The starting design is an antibody Fv modelled against a SpoIIAA-like protein from Alteromonadaceae, where it sits across a helix, the following loop and a nearby strand. All structures and binding effects here come from prediction, with none measured in a laboratory.

Target: MNSILASYKISLGTLNALTHDIAEVIADEGIEIDLDMVHEYHQCLKQHFTSPCSVLVNKKNTYTYTFDAQLTIGTSEQIKSLAIVTYNHATEITAKNLANFPRTKSWDTQFFTDRQSAIDWLIQRQSQAD

Starting design: VH: EVQLQQSGPELVKPGASVKMSCKASGYNFTDYFMHWVKQKPGQGLEWIGYIDPEDGYTKYNEKFKGKATLTSDKSSSTAYMELSSLTSEDSAVYYCARFNFEFYWGQGTLVTVSA VL: DIVMTQSPATLSVTPGDRVSLSCRASQSISNLLHWYRQKSHESPRLLIKYASILESGIPSRFSGSGSGSDFTLSINSVEPEDVGVYYCQNDLSSILTFGSGTKLEIK

The two are predicted to dock like this:
């Protein structure tokens, strides 16, 4: 997966189309993600991707969430699997602790430290029948 | 296979309202937005708006706010558009469409507004 | 809103001609541009998506190029069945916009 089919600029950052059903989200450095931004992000997924889709959460930047955004982001029923890519140990620990929060569905989430490995996993997950 | 089947042509009087339908098949109706597009005779395409059949959320082109109302019915996999306060400017073919990476159009509904 | 400008408005050609249709956006839309052909009394049909990706089932004589604000649809050797109106569509903004169209005619 060496190219991006399309790139959408949204208020929380950038949403890249890797395939018709695999997205990459990259939040902007220093942003506080609020509920309106989450709704825009989920609608961008529904607007431009086939269902179900999977998402690579590329945590290359540092950002925070409002409380209600934290509870809501990633809960779209369109999303099949999440691959979370982190680039340092502290971010990995924080991301895993957040993903284990009682309202997170962890069975469709996998963590990676390598972007290409995450993409390969998502391609495999999208090809598998439920 | 994906199909969008629209209701038949409408001949209506100025000032009236008309409601047309778009029945979806071949996919899970609530998984995708349904868009609506206007085309006046011999003219180009104009986006009206979309509805999310999952929860009823709508987004409209500002030009069509107050003119068009988009609704849907999950149980029949059918999207609807109602046009109010009809004038001759509303005479057009109206398309429903699904615009994701895959693009599907209905066959169009002709609305003719005639005194 | 992003305005999509198409040129020429009408293009009269002989079968076998190579033609190019222009679409310009009022601001950069990256590659978020789609091309349709609409034959008389039919729904629009997608030809090219994301500026250059040929839709399945569309003949290879069609191709698309461009990025940013200037886009071109090319038909290598026009056939009589290619008569119709060609529209470009911007897919960047929260409001989808179409170009005014280029009518392709056979002389």
């Amino acid at each position: 997966m060496n190219s991006i089919l399309a790139s959408y600029k949204i208020s929380l950052g950038t949403l890249n189309a890797l395939t018709h059903d695999i997205a990459e989200v990259i939040a902007d450095e220093g942003i506080e993600i609020d509920l309106d931004m989450v709704h825009e992000y989920h609608q961008c997924l529904k607007q431009h991707f086939t269902s179900p889709c999977s998402v690579l959460v590329n945590k290359k930047n540092t950002y925070t969430y409002t409380f209600d955004a934290q509870l809501t982001i990633g809960t779209s029923e369109q999303i099949k699997s999440l691959a979370i890519v982190t680039y340092n140990h502290a971010t990995e620990i924080t991301a895993k602790n957040l993903a284990n929060f009682p309202r997170t569905k962890s069975w469709d989430t996998q963590f990676f430290t390598d972007r290409q490995s995450a993409i390969d996993w998502l391609i495999q997950r999208q090809s598998q029948a439920d | 296979e994906v199909q969008l089947q629209q209701s038949g042509p409408e001949l209506v009087k100025p000032g009236a309202s008309v409601k047309m339908s778009c029945k979806a098949s071949g996919y899970n109706f609530t998984d995708y937005f349904m868009h609506w597009v206007k085309q006046k005779p011999g003219q180009g395409l104009e986006w009206i708006g979309y509805i999310d059949p999952e929860d009823g959320y709508t987004k409209y082109n500002e030009k069509f706010k107050g003119k068009a109302t988009l609704t849907s019915d999950k149980s029949s996999s059918t999207a609807y558009m109602e046009l109010s306060s009809l004038t001759s400017e509303d005479s057009a073919v109206y398309y429903c469409a699904r615009f994701n990476f895959e693009f599907y159009w209905g066959q169009g509904t002709l609305v003719t507004v005639s005194a | 809103d992003i305005v999509m400008t198409q040129s020429p408005a009408t293009l009269s050609v002989t079968p076998g001609d190579r033609v190019s249709l222009s679409c310009r956006a009022s601001q950069s839309i990256s590659n978020l541009l789609h091309w349709y052909r609409q034959k008389s009394h039919e729904s629009p049909r997608l030809l090219i998506k994301y500026a250059s990706i040929l839709e399945s089932g569309i003949p290879s004589r069609f191709s698309g190029s461009g990025s940013g604000s200037d886009f071109t649809l090319s038909i290598n050797s026009v056939e009589p069945e290619d008569v119709g109106v060609y529209y470009c569509q911007n897919d960047l903004s929260s409001i989808l916009t179409f170009g005014s169209g280029t009518k392709l005619e056979i002389k």

Binder residues carry H: or L: for the heavy or light chain and are numbered sequentially along each. Unprefixed residues, such as H20 and L5, belong to the target.

On the helix, H:F33 lies against Q43, K46 and Q47, H:Y57 meets Q43, and H:D52 forms a salt bridge with K46. On the loop, H:Y32 rests on T50 and hydrogen-bonds to the S51 backbone. H:F101 reaches L5 and H20, while L:L32 and L:Y50 cover the strand at A6 and Y8. Each mutant is compared with the parent, meaning the best design so far.

## Mutant 1: H:F101L

H:F101L, in CDR-H3, is predicted to be neutral, and the parent stays. Leucine keeps the contact with H20 but no longer reaches L5. The H:D31 hydrogen bond to S51 and the H:E102 contact with T50 also go, apparently at little cost.

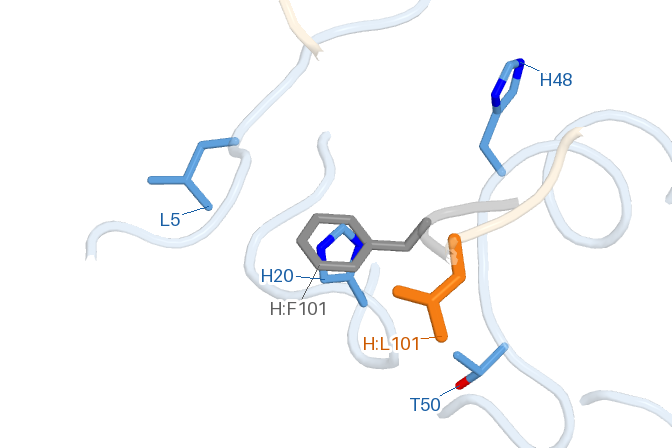
H:F101L with the old side chain in gray, the new one in orange, and target residues L5, H20, H48 and T50 in blue. Here and below, any dashes link polar atoms that lie close in one sampled model; some don't hold up in repeat predictions, and the text doesn't count them.

## Mutant 2: H:D52E

The calculation strongly disfavors H:D52E in CDR-H2. Aspartate sits against K46 and pairs with its charge, whereas the mutant cannot be placed reliably. Since glutamate has the same charge, its extra methylene may spoil a closely spaced salt bridge.

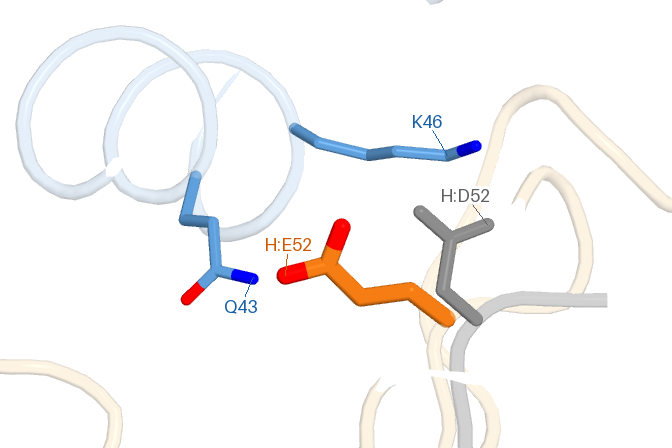
H:D52E laid onto the parent's pose, beside Q43 and K46.

## Mutant 3: L:D91N

In CDR-L3, L:D91N is predicted to be strongly deleterious. Aspartate only grazes Y8, Q47 and H48, and asparagine actually gains a hydrogen bond to H48. The contacts do not explain the drop.

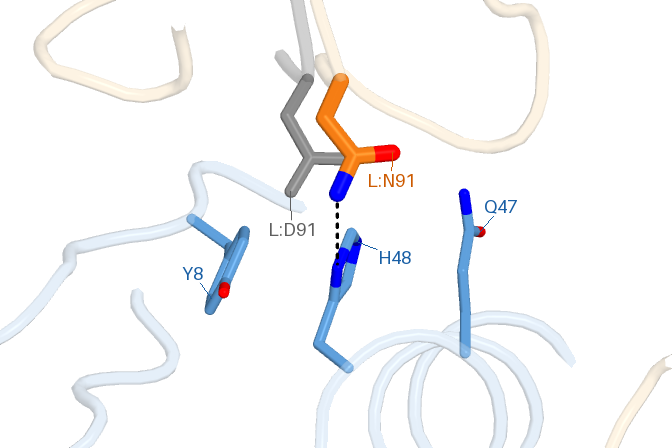
L:D91N with Y8, Q47 and H48.

## Mutant 4: H:F99L, L:S30N, L:L92Q

Together, H:F99L, L:S30N and L:L92Q are favored, and this mutant becomes the parent. H:99 brushes Q47 before and after. The two light-chain positions, previously without steady contacts, now just reach the strand: L:N30 at S7, and L:Q92 at S7 and Y8. H:D31 loses its hydrogen bond to S51. Amides may suit the strand's polar groups, but no single substitution can take the credit.

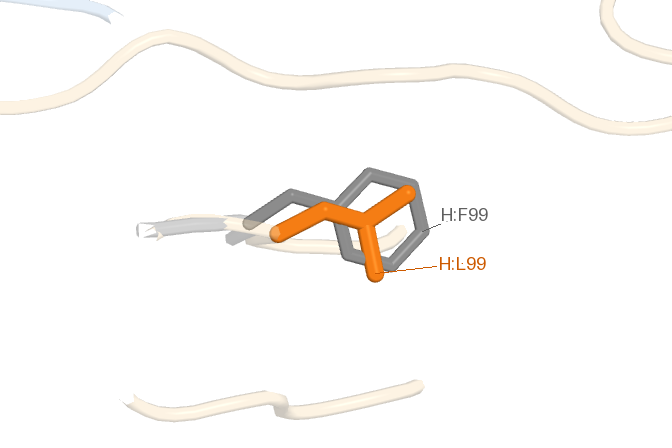
H:F99L, with no target residue near enough to draw.

## Mutant 5: H:Y32R

H:Y32R, in CDR-H1, is heavily disfavored by the calculation. Tyrosine both lies against T50 and hydrogen-bonds to the S51 backbone, while the mutant has no dependable pose. A flexible, charged chain is probably a poor replacement for that ring.

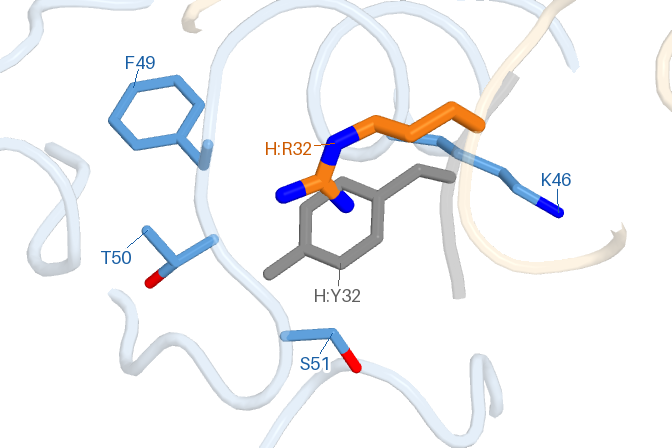
H:Y32R near K46, F49, T50 and S51.

## Mutant 6: L:D91W

The prediction for L:D91W is strongly deleterious. Aspartate sits at the fringe of Y8, Q47 and H48, and with tryptophan the complex becomes uncertain. The indole may be too bulky for this spot.

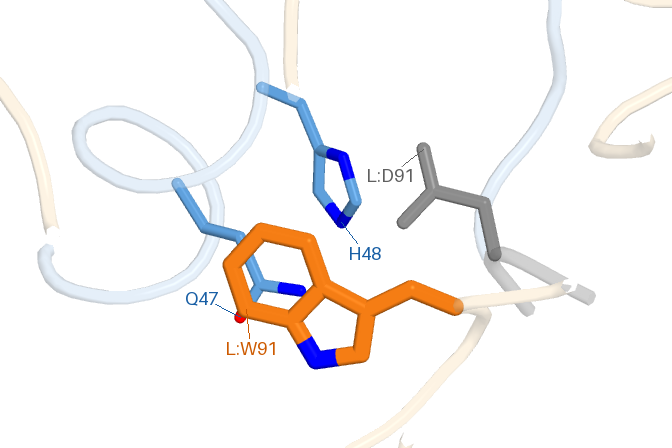
L:D91W superimposed on the parent's pose, with Q47 and H48.

## Mutant 7: H:E54D, H:Y57K, L:S94G

The combination of H:E54D, H:Y57K and L:S94G is predicted to be neutral and is not kept. The shorter acid at H:54 gives up a salt bridge with K46, lysine at H:57 loses the Q43 contact, and L:94 remains peripheral. Relative to this parent, L:Y50 gains a hydrogen bond to Y8 and L:D91 settles against H48, while L:L32 leaves A6. Gains and losses may cancel.

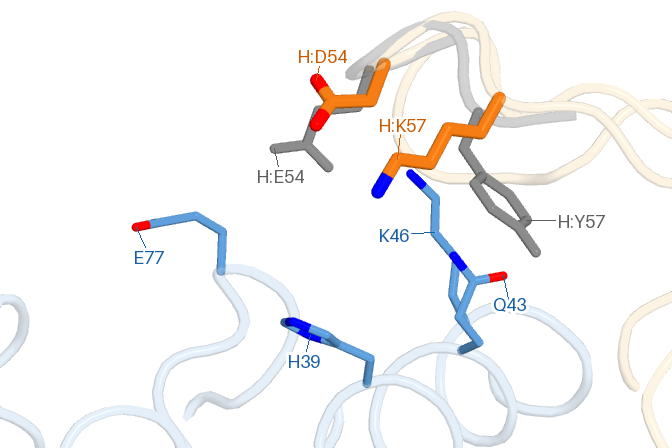
H:E54D and H:Y57K with H39, Q43, K46 and E77.

## Mutant 8: H:F101S

H:F101S is disfavored by the calculation. Serine still contacts H20, as phenylalanine does. Its neighbor H:N100 loses hydrogen bonds to the K46 and Q47 backbone but gains contact with H48, and H:D31 bonds to S51 again. Given the earlier tolerance of leucine, hydrophobic bulk here may help support the loop.

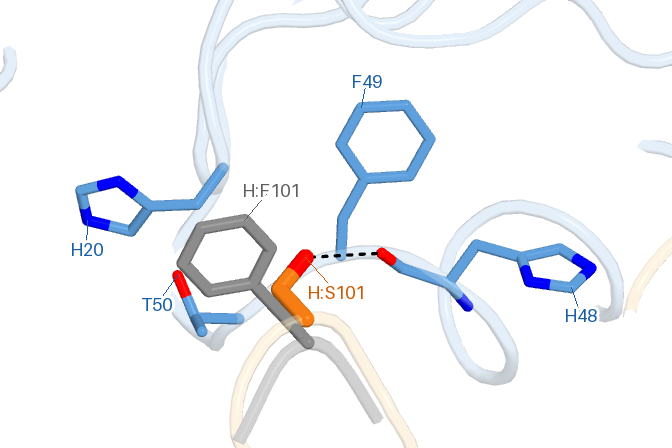
H:F101S among H20, H48, F49 and T50.

## Mutant 9: L:L32P

L:L32P, in CDR-L1, is predicted to be beneficial and is carried forward. Proline covers A6 and Y8 just as leucine does, so the differences lie around it. L:N30 now rests on S7, and L:D91 lies against H48 and bonds to it through its own backbone, although L:N31 loses its hydrogen bond to the L5 backbone. Proline's restricted geometry may hold the loop in a better-fitting shape.

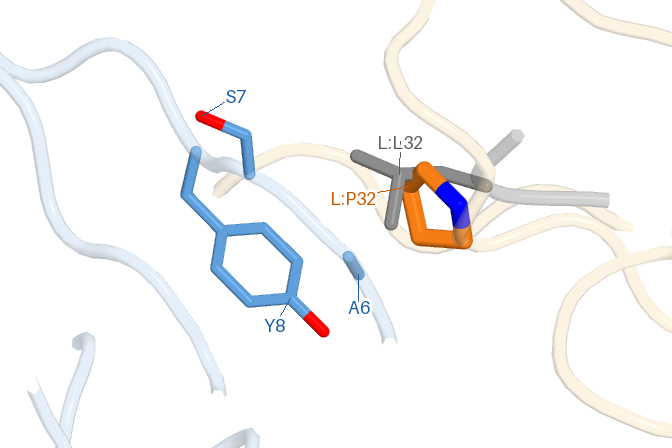
L:L32P beside A6, S7 and Y8.

## Mutant 10: H:Y32R

On the new parent, H:Y32R is again predicted to be strongly deleterious. Arginine merely skims K46, F49 and T50, reproducing neither the packing against T50 nor the hydrogen bond to S51. The same result in two backgrounds suggests that these tyrosine contacts matter.

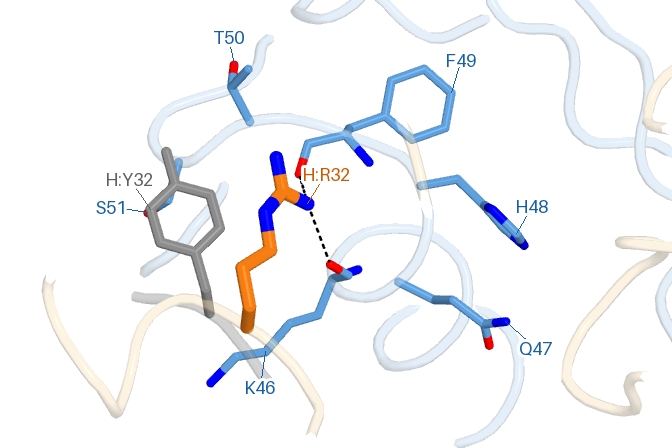
H:Y32R with the target stretch from K46 to S51.

## Mutant 11: H:F101W

The calculation favors H:F101W, which joins the parent. Phenylalanine in this background contacts only H20, whereas tryptophan spans L5, H20 and T50. With serine deleterious and leucine neutral, the likely explanation is that this patch rewards a broad, mostly nonpolar side chain.

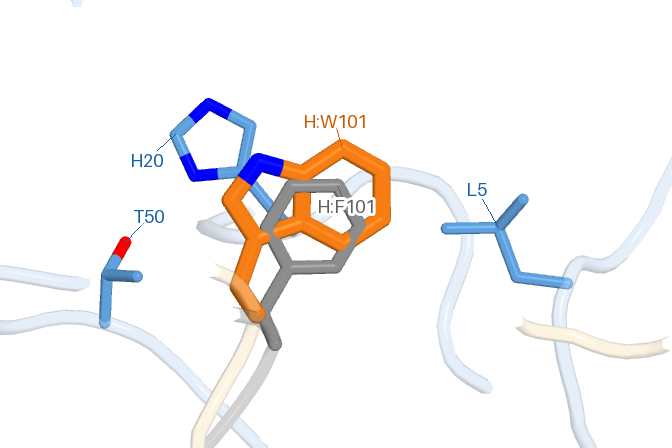
H:F101W with L5, H20 and T50.

## Mutant 12: L:D91S

L:D91S comes out neutral in the prediction, so aspartate stays. Serine exchanges the packing against H48 for faint contacts with Y8, Q47 and H48, and H:Y57 picks up H39. A negative charge seems dispensable here, at least in this parent, so charge alone is an unlikely explanation for the asparagine result.

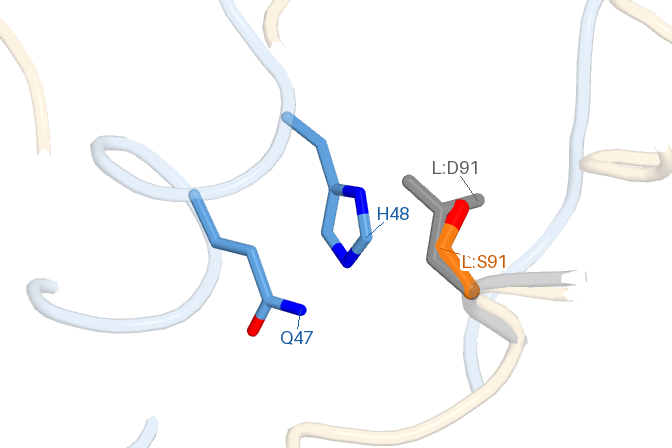
L:D91S next to Q47 and H48.

## Mutant 13: H:W101L, L:N31W, L:P32F

Combining H:W101L, L:N31W and L:P32F is strongly disfavored. The mutant removes the indole spanning L5, H20 and T50 and the proline over A6 and Y8, and it enlarges a residue that only skirts the strand. No trustworthy pose results. Two adjacent aromatics may crowd the strand, but the three effects cannot be separated.

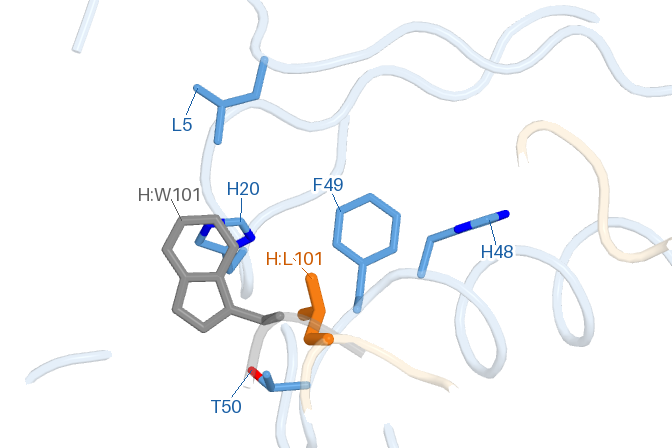
H:W101L with L5, H20, H48, F49 and T50.

## Mutant 14: L:Y50K

In CDR-L2, L:Y50K is predicted to be deleterious. Tyrosine lies across L5 and A6, while lysine keeps A6, loses L5 and hydrogen-bonds to Y8. Q47 also trades its hydrogen bond with the L:S93 backbone for bonds with H:H35 and the H:L99 backbone. The added polar contacts apparently do not make up for a ring covering nonpolar residues.

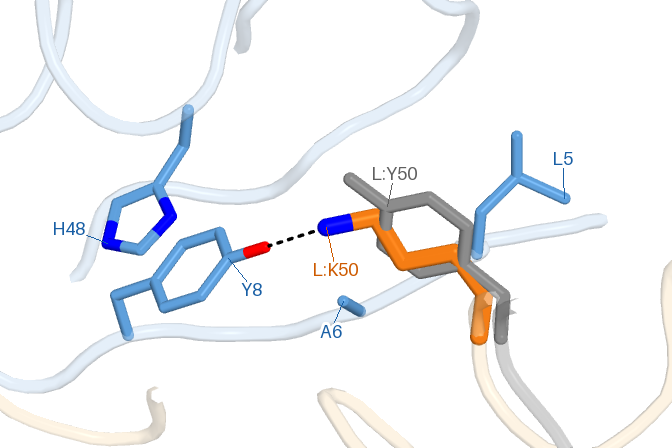
L:Y50K near L5, A6, Y8 and H48.

## Mutant 15: L:I53F

The predicted effect of L:I53F is neutral, and the parent is unchanged. Phenylalanine makes fuller contact with L5, which isoleucine hardly reaches. Extra packing from this CDR-L2 position seems to add little.

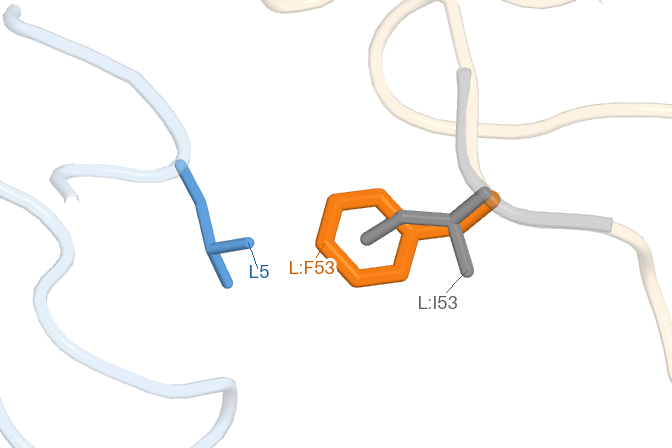
L:I53F beside L5.

## Mutant 16: H:F33P

H:F33P, in CDR-H1, is disfavored by the calculation. Proline retains K46 and Q47 but loses Q43, and the L:S93 backbone bond to Q47 disappears. H:H35 and H:Y50 gain contacts with Q47, and H:D52 hydrogen-bonds to Q43. These probably cannot replace a ring lying along a full turn of helix, and proline may also strain this loop.

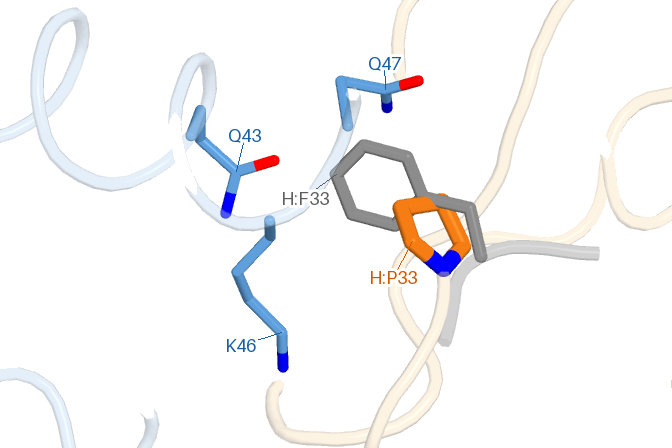
H:F33P against Q43, K46 and Q47.

## The resulting design

The best design is mutant 11, carrying H:F99L, H:F101W, L:S30N, L:L32P and L:L92Q. The calculation strongly favors it over the start and models its interface with confidence.

Final design: VH: EVQLQQSGPELVKPGASVKMSCKASGYNFTDYFMHWVKQKPGQGLEWIGYIDPEDGYTKYNEKFKGKATLTSDKSSSTAYMELSSLTSEDSAVYYCARLNWEFYWGQGTLVTVSA VL: DIVMTQSPATLSVTPGDRVSLSCRASQSINNPLHWYRQKSHESPRLLIKYASILESGIPSRFSGSGSGSDFTLSINSVEPEDVGVYYCQNDQSSILTFGSGTKLEIK

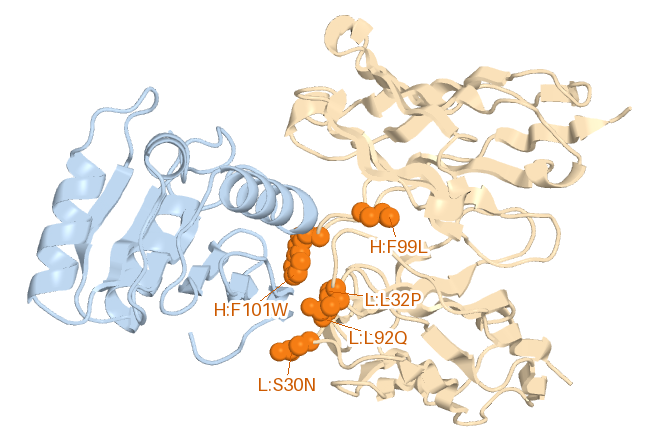
The whole final complex, with the target pale blue, the binder pale orange and the side chains that differ from the start as orange spheres.

On the target's helix and following loop, the predictions favor aromatics and a short acid: H:F33 across Q43, K46 and Q47, H:Y32 on T50 and S51, and H:D52 paired with K46. H:N100 adds hydrogen bonds to the target backbone, and H:101 does best as a tryptophan covering L5, H20 and T50.

Along the strand, they favor proline at L:32 and tyrosine at L:50. The amides L:N30 and L:Q92 both engage S7 in the final model, though their benefit is predicted only as a set with H:F99L. Near H48, L:91 accepts aspartate or serine.

The predictions argue against lengthening H:D52, replacing H:Y32 or L:Y50 with a long cationic side chain, and placing serine at H:101, proline at H:33, or asparagine or tryptophan at L:91.